The target is a SnoaL-like domain-containing protein from Actinomycetes: MTDVHEIEQLLYRYAIAIDTRNWDLLDSCFTPDAAIVMSVAGRYPTPAHYRDKAKVVLAGLDATHHVFSAVTVQVDGDRATAHSYYQAQHCRNALAPRSLFLIGGWVDDELTRVDGRWLISSRRGTAVWFDGNPAVLDMDVQPGANPALLA

The starting design is a minibinder of 73 residues: SAELRAAIKAAIMQVYQLFDVLDTSDPDADDIVEELIEVRKKLAAAWVEEDEEAYQAAKKRYDELKEEAEARQ

Here is the predicted structure of the unmutated complex.
């Protein structure tokens, strides 16, 4: 398996982890001290911080679907950079008929090889466009899905 | 209206751009980030309701926060 192929598989593991709420798998994509910046939500100083915030946001969503494509990788020994395009669909059925929010953009990753495996050591996600209902991501509380919305 | 929703969408994109440049490791930036999150939520609600007054208030608050962030550089 080439380094490029392994790094592509890592991006797919990240997408699977988020979309299936597999938090151990999500943590496994990153070095423990990786900084993550997502332009839709700001900066996360560690993957554990990112995971904890993602748990809250995703608890309010009925579905997410992350797609990575157009991956370009540069490898230099045990370090690499990757630029990839992404689309992330978000669904909150309680907001029907405007239940969808789709973000398109790209991700810039720095990666390091640790114990023979590539891990993300720095991530910046850039939102280039969106379509749909922005309240899908920005409703912290909704009836029936999170009791705090009922207060 | 479609024009109002387009304006609100543009304002939300401006919020995303400001999030890109704020340093969350700086404790002084945390209050601006928290307020920007609230502005983003208000813009999203204004988009749903097509509420021009809510949009204008949130956009004004965004402009103030952007100026504050720039002054702290």
């Amino acid at each position: 398996m080439t380094d490029v192929h392994e790094i592509e598989q890592l991006l797919y593991r990240y997408a699977i982890a988020i979309d299936t709420r597999n938090w151990d798998l999500l943590d496994s994509c990153f070095t423990p001290d990786a900084a993550i910046v997502m332009s839709v939500a700001g900066r996360y100083p560690t993957p554990a911080h990112y995971r904890d915030k993602a748990k809250v946001v995703l608890a309010g969503l009925d579905a997410t679907h992350h797609v990575f494509s157009a991956v370009t990788v540069q490898v230099d020994g045990d370090r690499a950079t990757a630029h990839s395009y992404y689309q992330a669909q978000h669904c909150r059925n309680a907001l029907a008929p405007r239940s969808l929010f789709l973000i398109g953009g790209w991700v810039d990753d720095e990666l390091t090889r640790v114990d023979g495996r590539w891990l993300i050591s720095s991530r910046r996600g850039t939102a280039v466009w969106f379509d749909g209902n922005p309240a899908v991501l920005d409703m912290d509380v909704q009836p029936g899905a999170n009791p705090a919305l009922l207060a | 209206s479609a024009e109002l929703r387009a304006a609100i969408k543009a304002a939300i994109m401006q919020v995303y751009q400001l999030f890109d440049v704020l340093d969350t490791s700086d404790p002084d930036a945390d209050d601006i980030v928290e307020e920007l999150i609230e502005v983003r939520k208000k813009l999203a609600a204004a988009w749903v309701e097509e509420d021009e007054e809510a949009y204008q208030a949130a956009k004004k608050r965004y402009d103030e926060l952007k100026e504050e962030a720039e002054a702290r550089q």

The site spans target strands and their adjoining loops. The binder's first helix lays Lys9, Ile12, Met13 and Tyr16 around target Phe130, sets Phe19 against the stretch from Ser39 to Gly42, and pairs Asp20 with target Arg124. From the second helix, Ala44 and Trp47 flank target Pro134, while Arg40 and Lys41 form salt bridges with target Asp138 and Asp140.

All structures and binding outcomes here are computed predictions, not measurements. Each variant is made from the current lead, initially the starting design, and its mutations are retained only if it compares favorably.

Given phenylalanine in place of Met13, binding is expected to be diminished. Both side chains lie against target Val128 and Phe130, so the contacts do not explain the loss. A flexible methionine may simply follow this surface better than a rigid ring.

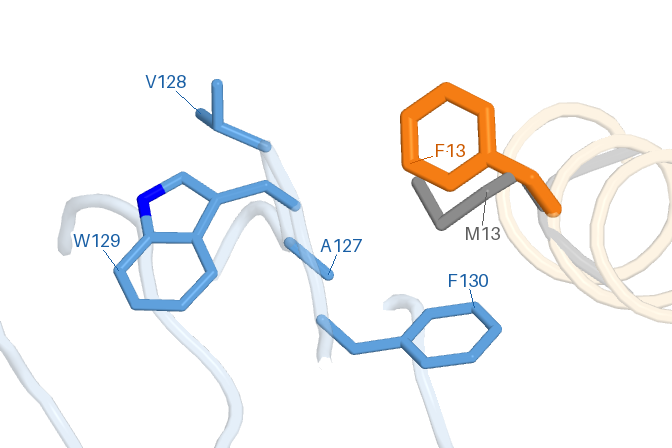
Phenylalanine in place of Met13 beside target Val128 and Phe130, with the old side chain gray, the new one orange and target residues blue. Only one of the repeated predictions is pictured each time, with dashes for its possible hydrogen bonds; the text goes by what most predictions agree on, which may be fewer bonds.

The variant with tryptophan in place of Glu49 shows improved predicted binding and becomes the current lead. Glutamate has no lasting contact, whereas the indole reaches target Ala145 and Pro147. The binder also repositions, with Phe19 leaving target Val40, Ala41 and Gly42 for a backbone hydrogen bond with Arg124. The gain could reflect the new contact, the shift, or the removal of a negative charge.

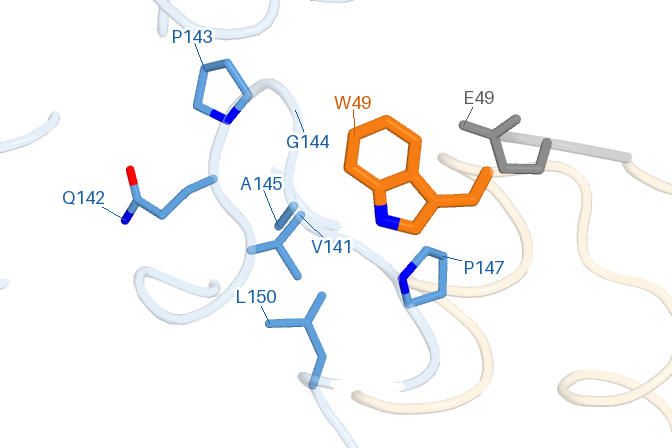
Tryptophan in place of Glu49, with target Ala145, Pro147 and Leu150.

Alanine in place of Asp23 makes predicted binding essentially no different, and is not kept. The methyl group finds target Val37, and a shift returns Phe19 to target Val40 through Gly42. However, Phe19 and Asp20 lose their backbone hydrogen bonds with target Arg124, so gains and losses may cancel.

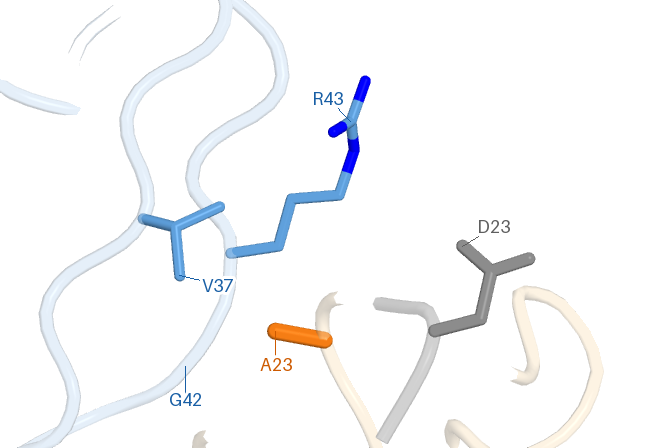
Alanine in place of Asp23 near target Val37 and Arg43, with the old binder superimposed on the new pose.

For isoleucine in place of Tyr16, the computed verdict is strongly detrimental. Tyrosine spans target Val40, Ala127 and Phe130; the shorter, branched isoleucine meets only Ser39 and Val40. The ring's reach across the site probably matters more than hydrophobicity alone.

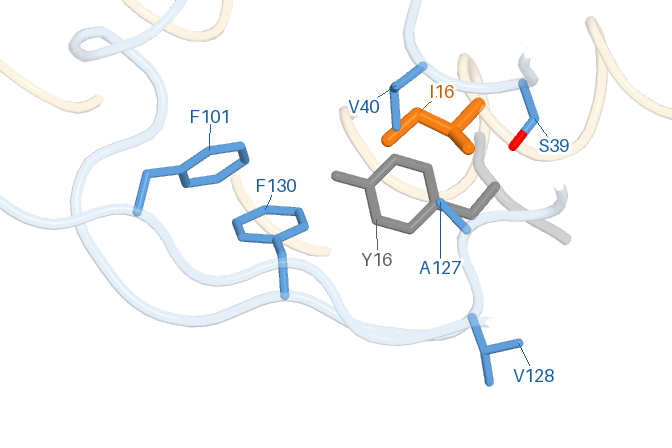
Isoleucine in place of Tyr16, among target Ser39, Val40, Ala127 and Phe130.

The binder bearing tyrosine in place of Ser25 and tryptophan in place of Ala44 is predicted to engage the target far less tightly than the current lead. No reliable binding arrangement emerges. Ser25 has no regular partner, while Ala44 sits against target Pro134 and Ala135, where an indole may not fit. Either mutation could be responsible.

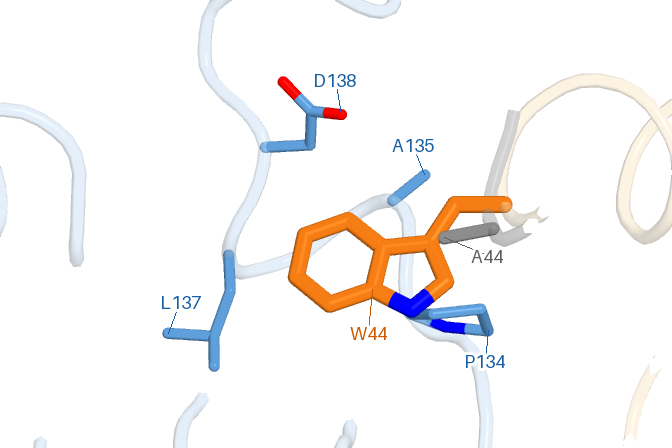
Tryptophan in place of Ala44, with target Pro134, Ala135 and Asp138.

With asparagine in place of Asp30, binding is expected to be about unaltered, and the lead stands. A salt bridge with target Arg43 becomes a hydrogen bond, suggesting that a neutral polar partner can serve this arginine as well as a charged one.

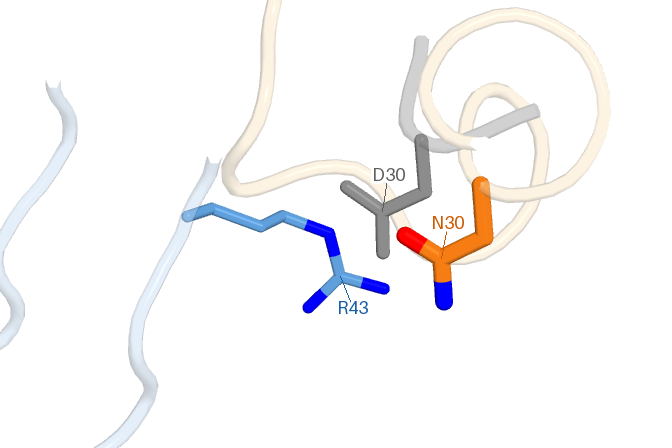
Asparagine in place of Asp30, beside target Arg43.

The variant with arginine in place of Ile37 and tyrosine in place of Trp47 shows greatly reduced predicted binding. Ile37 rests on target Ala41 and Gly42, but arginine only grazes Ala41. Trp47 covers target Arg98, Gly132, Asn133 and Pro134, of which tyrosine retains just Pro134. The pose moves as well, and the two losses of packing cannot be weighed separately.

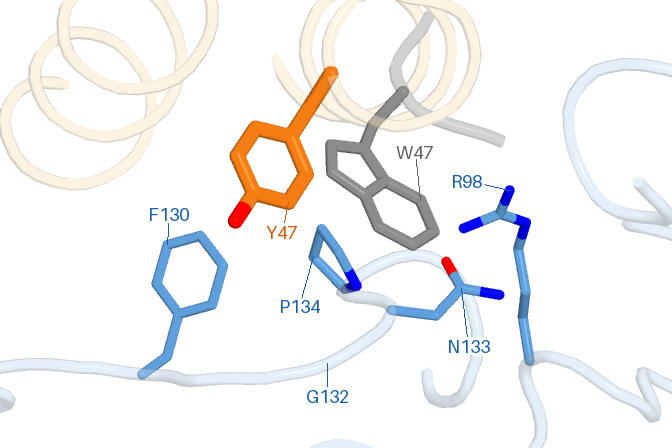
Tyrosine in place of Trp47, with target Arg98, Gly132, Asn133 and Pro134.

Phenylalanine in place of Ala45 makes predicted binding much weaker. Alanine lightly brushes target Val141, yet the larger ring finds no stable contact. Binder Phe19 and Leu22 also lose backbone hydrogen bonds with target Arg124, so the added bulk may disturb how both helices sit.

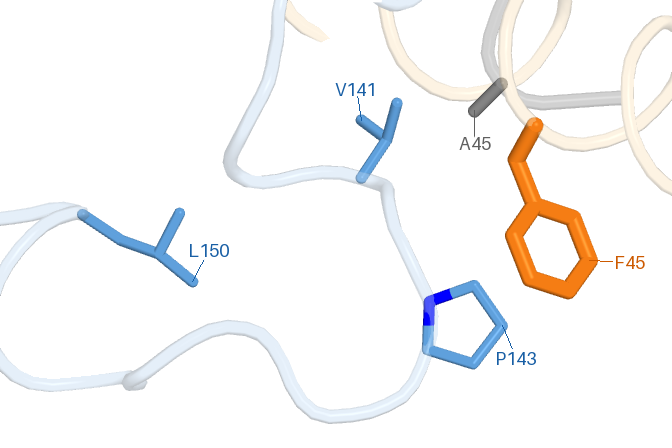
Phenylalanine in place of Ala45, near target Val141, Pro143 and Leu150.

The computed verdict on tyrosine in place of Asp30 is strongly detrimental. The salt bridge with target Arg43 disappears with nothing to replace it, as does the backbone hydrogen bond between binder Thr24 and that arginine. Unlike asparagine, tyrosine appears poorly shaped to present a polar group here.

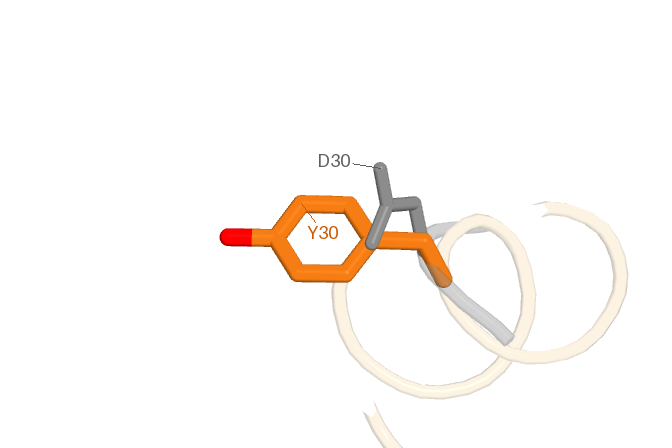
Tyrosine in place of Asp30, with the old binder superimposed on the new pose and no target residue near enough to show.

The binder bearing histidine in place of Trp49 is modelled to engage the target less tightly than the current lead. Histidine keeps target Ala145 and hydrogen-bonds to Asn146, but gives up Pro147. Binder Phe19 and Leu22 lose their backbone bonds with target Arg124 too, so the cause may lie in the overall seating as much as in the smaller ring.

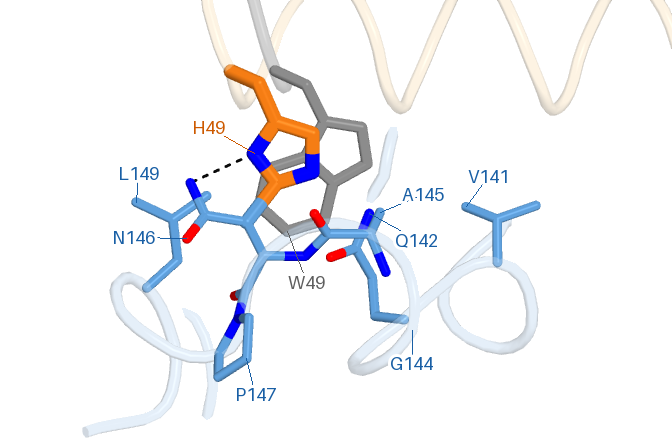
Histidine in place of Trp49, with target Ala145, Asn146 and Pro147.

Given serine in place of Asp20 and proline in place of Asp30, binding is expected to be diminished. Serine preserves a backbone hydrogen bond with target Arg124 but no longer touches Thr126. Proline offers target Arg43 no polar partner, and the binder shifts. That fits a need for polar contact at position 30, although serine may share the responsibility.

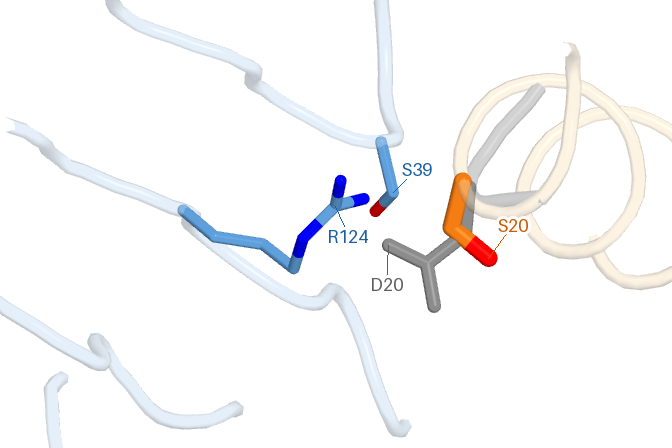
Serine in place of Asp20 near target Ser39 and Arg124, with the old binder superimposed on the new pose.

The variant with alanine in place of Asp23 and leucine in place of Ile37 shows improved predicted binding, and both mutations join the current lead. Ala23 lies against target Arg43, while Leu37 keeps Gly42 and releases Ala41. Binder Asp20 gains a salt bridge with target Arg124 and a hydrogen bond with Thr126, though several backbone bonds are lost. Since Ala23 alone changes little, leucine appears to make the difference, by itself or together with the alanine.

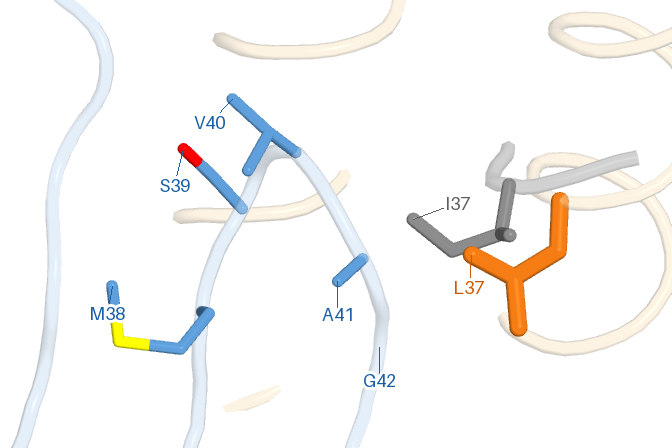
Leucine in place of Ile37, along the target strand and loop from Met38 to Gly42.

Phenylalanine in place of Arg5, combined with lysine in place of Ala23, makes predicted binding much weaker, and no dependable pose is found. Arg5 touches target Arg98 despite their like charges, and Ala23 touches target Arg43. Lysine could bring unwelcome bulk and positive charge to that arginine, but its effect is not isolated.

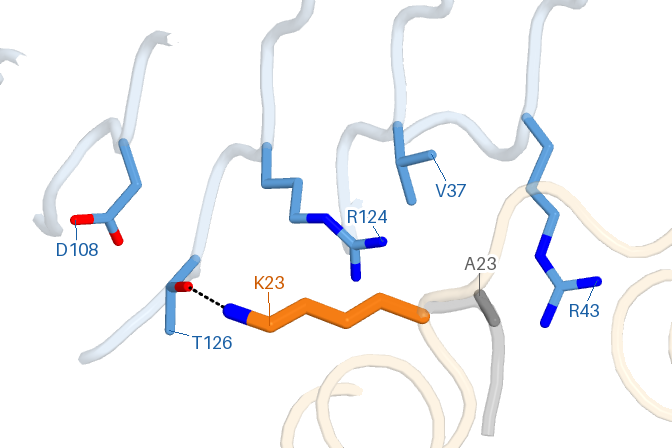
Lysine in place of Ala23, with target Val37, Arg43, Asp108 and Arg124.

For leucine in place of Val33, the computed verdict is beneficial, and this variant becomes the current lead. Both residues contact target Arg43. With leucine present, binder Ala23 and Asp26 gain backbone hydrogen bonds with that arginine, and Ala23 reaches target Val37, although two hydrogen bonds with Arg124 are lost. The longer side chain plausibly holds Arg43 where the binder's backbone can meet it.

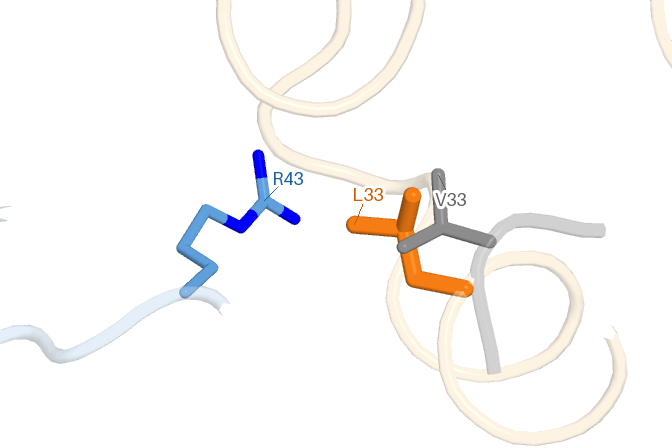
Leucine in place of Val33, beside target Arg43.

The binder bearing lysine in place of Ile12 and tryptophan in place of Phe19 is predicted to engage the target far less tightly than the current lead. It cannot be placed with confidence. Ile12 sits on nonpolar target Phe130 and Pro134, an unpromising setting for a charge, and Phe19 fits against target Ser39 and Gly42, where a larger ring may be crowded. Either change, or both, could undo the interface.

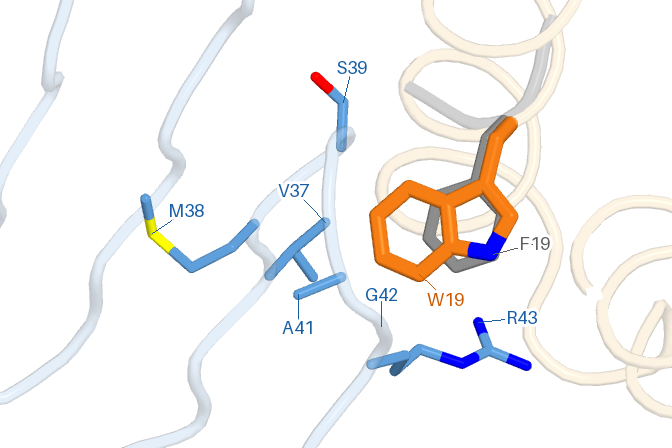
Tryptophan in place of Phe19 near target Ser39 and Gly42, with the variant superimposed on the earlier design's pose.

With glutamate in place of Asp30, binding is expected to be about unaltered, so aspartate stays. The salt bridge with target Arg43 persists, presumably because both flexible side chains can accommodate the extra methylene.

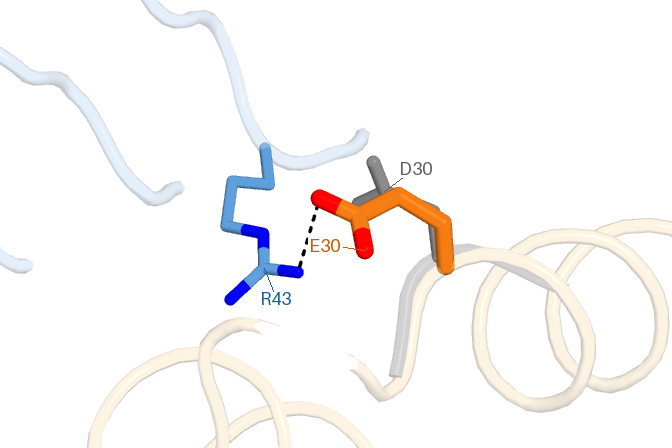
Glutamate in place of Asp30, beside target Arg43.

The variant with arginine in place of Trp49 shows roughly unchanged predicted binding and is not adopted. Tryptophan now touches target Ala145, Pro147 and Leu150, whereas arginine has no persistent contact. The indole's packing therefore seems dispensable in this lead. Removing the original glutamate from a helix facing target Asp138 and Asp140 may have mattered, though that leaves the histidine result unexplained.

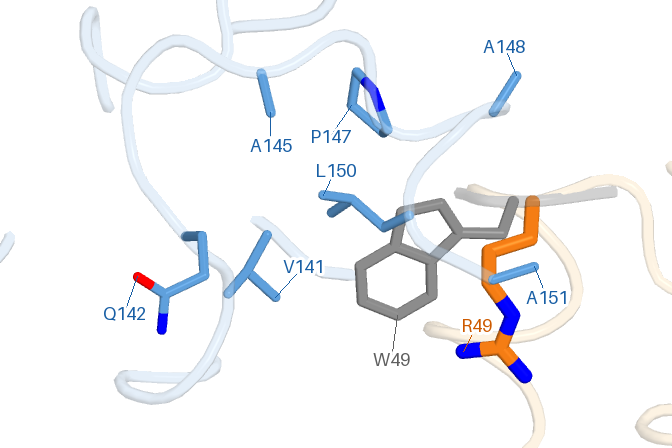
Arginine in place of Trp49, near target Ala145, Pro147 and Leu150.

Tyrosine in place of Asp28 makes predicted binding no different to speak of, and the lead stands. Either residue only skims target Arg43 from the binder's loop, which probably leaves this side chain with little role in recognition.

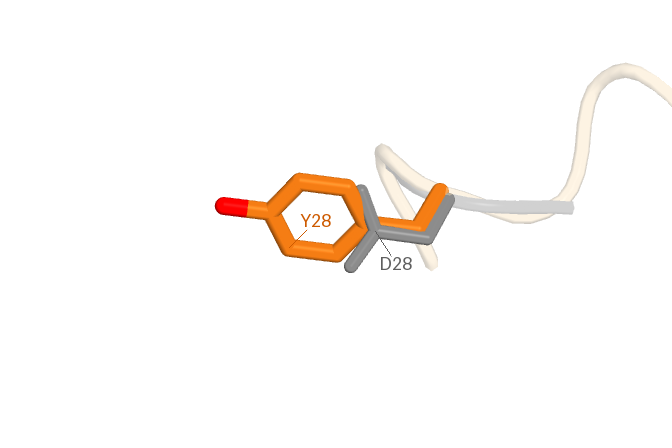
Tyrosine in place of Asp28, with no target residue close enough to show.

The computed verdict on glutamine in place of Leu22 is strongly detrimental. Both residues make only glancing contact with target Arg43, but their neighbors suffer: binder Asp20 loses its hydrogen bond with target Thr126, and Ala23 and Thr24 leave target Val37. Leucine may support the end of the helix from within the binder, a role that a polar amide would fill poorly.

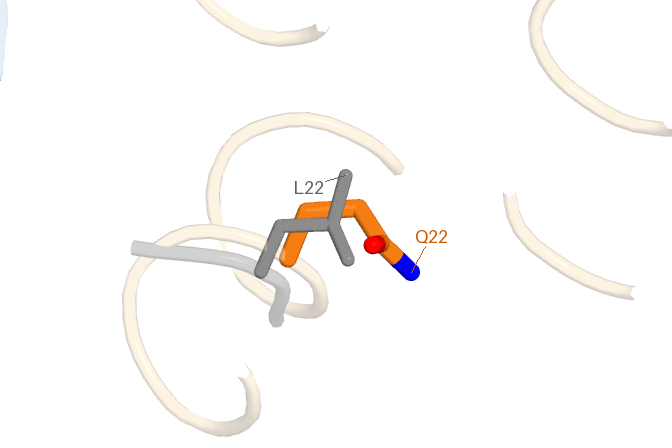
Glutamine in place of Leu22, with no target residue near enough to be drawn.

The best design carries alanine in place of Asp23, leucine in place of Val33, leucine in place of Ile37 and tryptophan in place of Glu49. It is predicted to bind far better than the starting design, with a confidently modelled interface.

Its sequence is: SAELRAAIKAAIMQVYQLFDVLATSDPDADDILEELLEVRKKLAAAWVWEDEEAYQAAKKRYDELKEEAEARQ

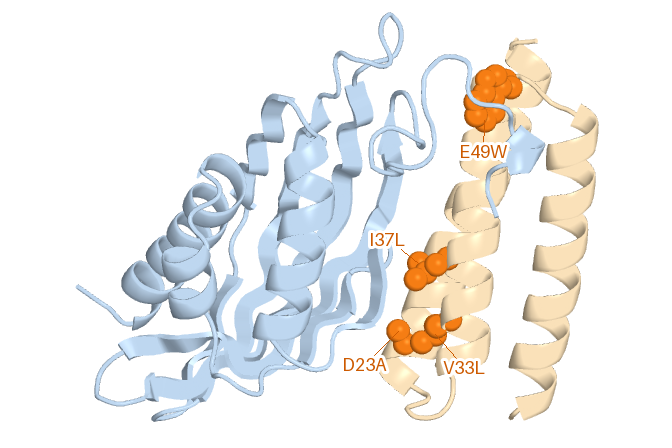
The whole final complex, with the target pale blue, the binder pale orange and the side chains that differ from the start as orange spheres.

Against this target, the predictions favor a nonpolar center around target Phe130 and Pro134, with tyrosine at binder position 16 and methionine at 13. Binder Ile12, Phe19, Ala44 and Trp47 complete that surface and look worth preserving, although each is altered only alongside another mutation. At the rim, binder Asp20, Arg40 and Lys41 pair with the opposite charges of target Arg124, Asp138 and Asp140.

Around target Arg43, the predictions favor leucine at binder position 33, aspartate, glutamate or asparagine at 30, and alanine at 23 paired with leucine at 37. Position 49 accepts tryptophan or arginine, with tryptophan preferred to glutamate or histidine, and position 28 tolerates tyrosine. They disfavor shortening Tyr16 to isoleucine, placing bulky rings at 13, 30 or 45, and making Leu22 polar, even though that leucine scarcely meets the target.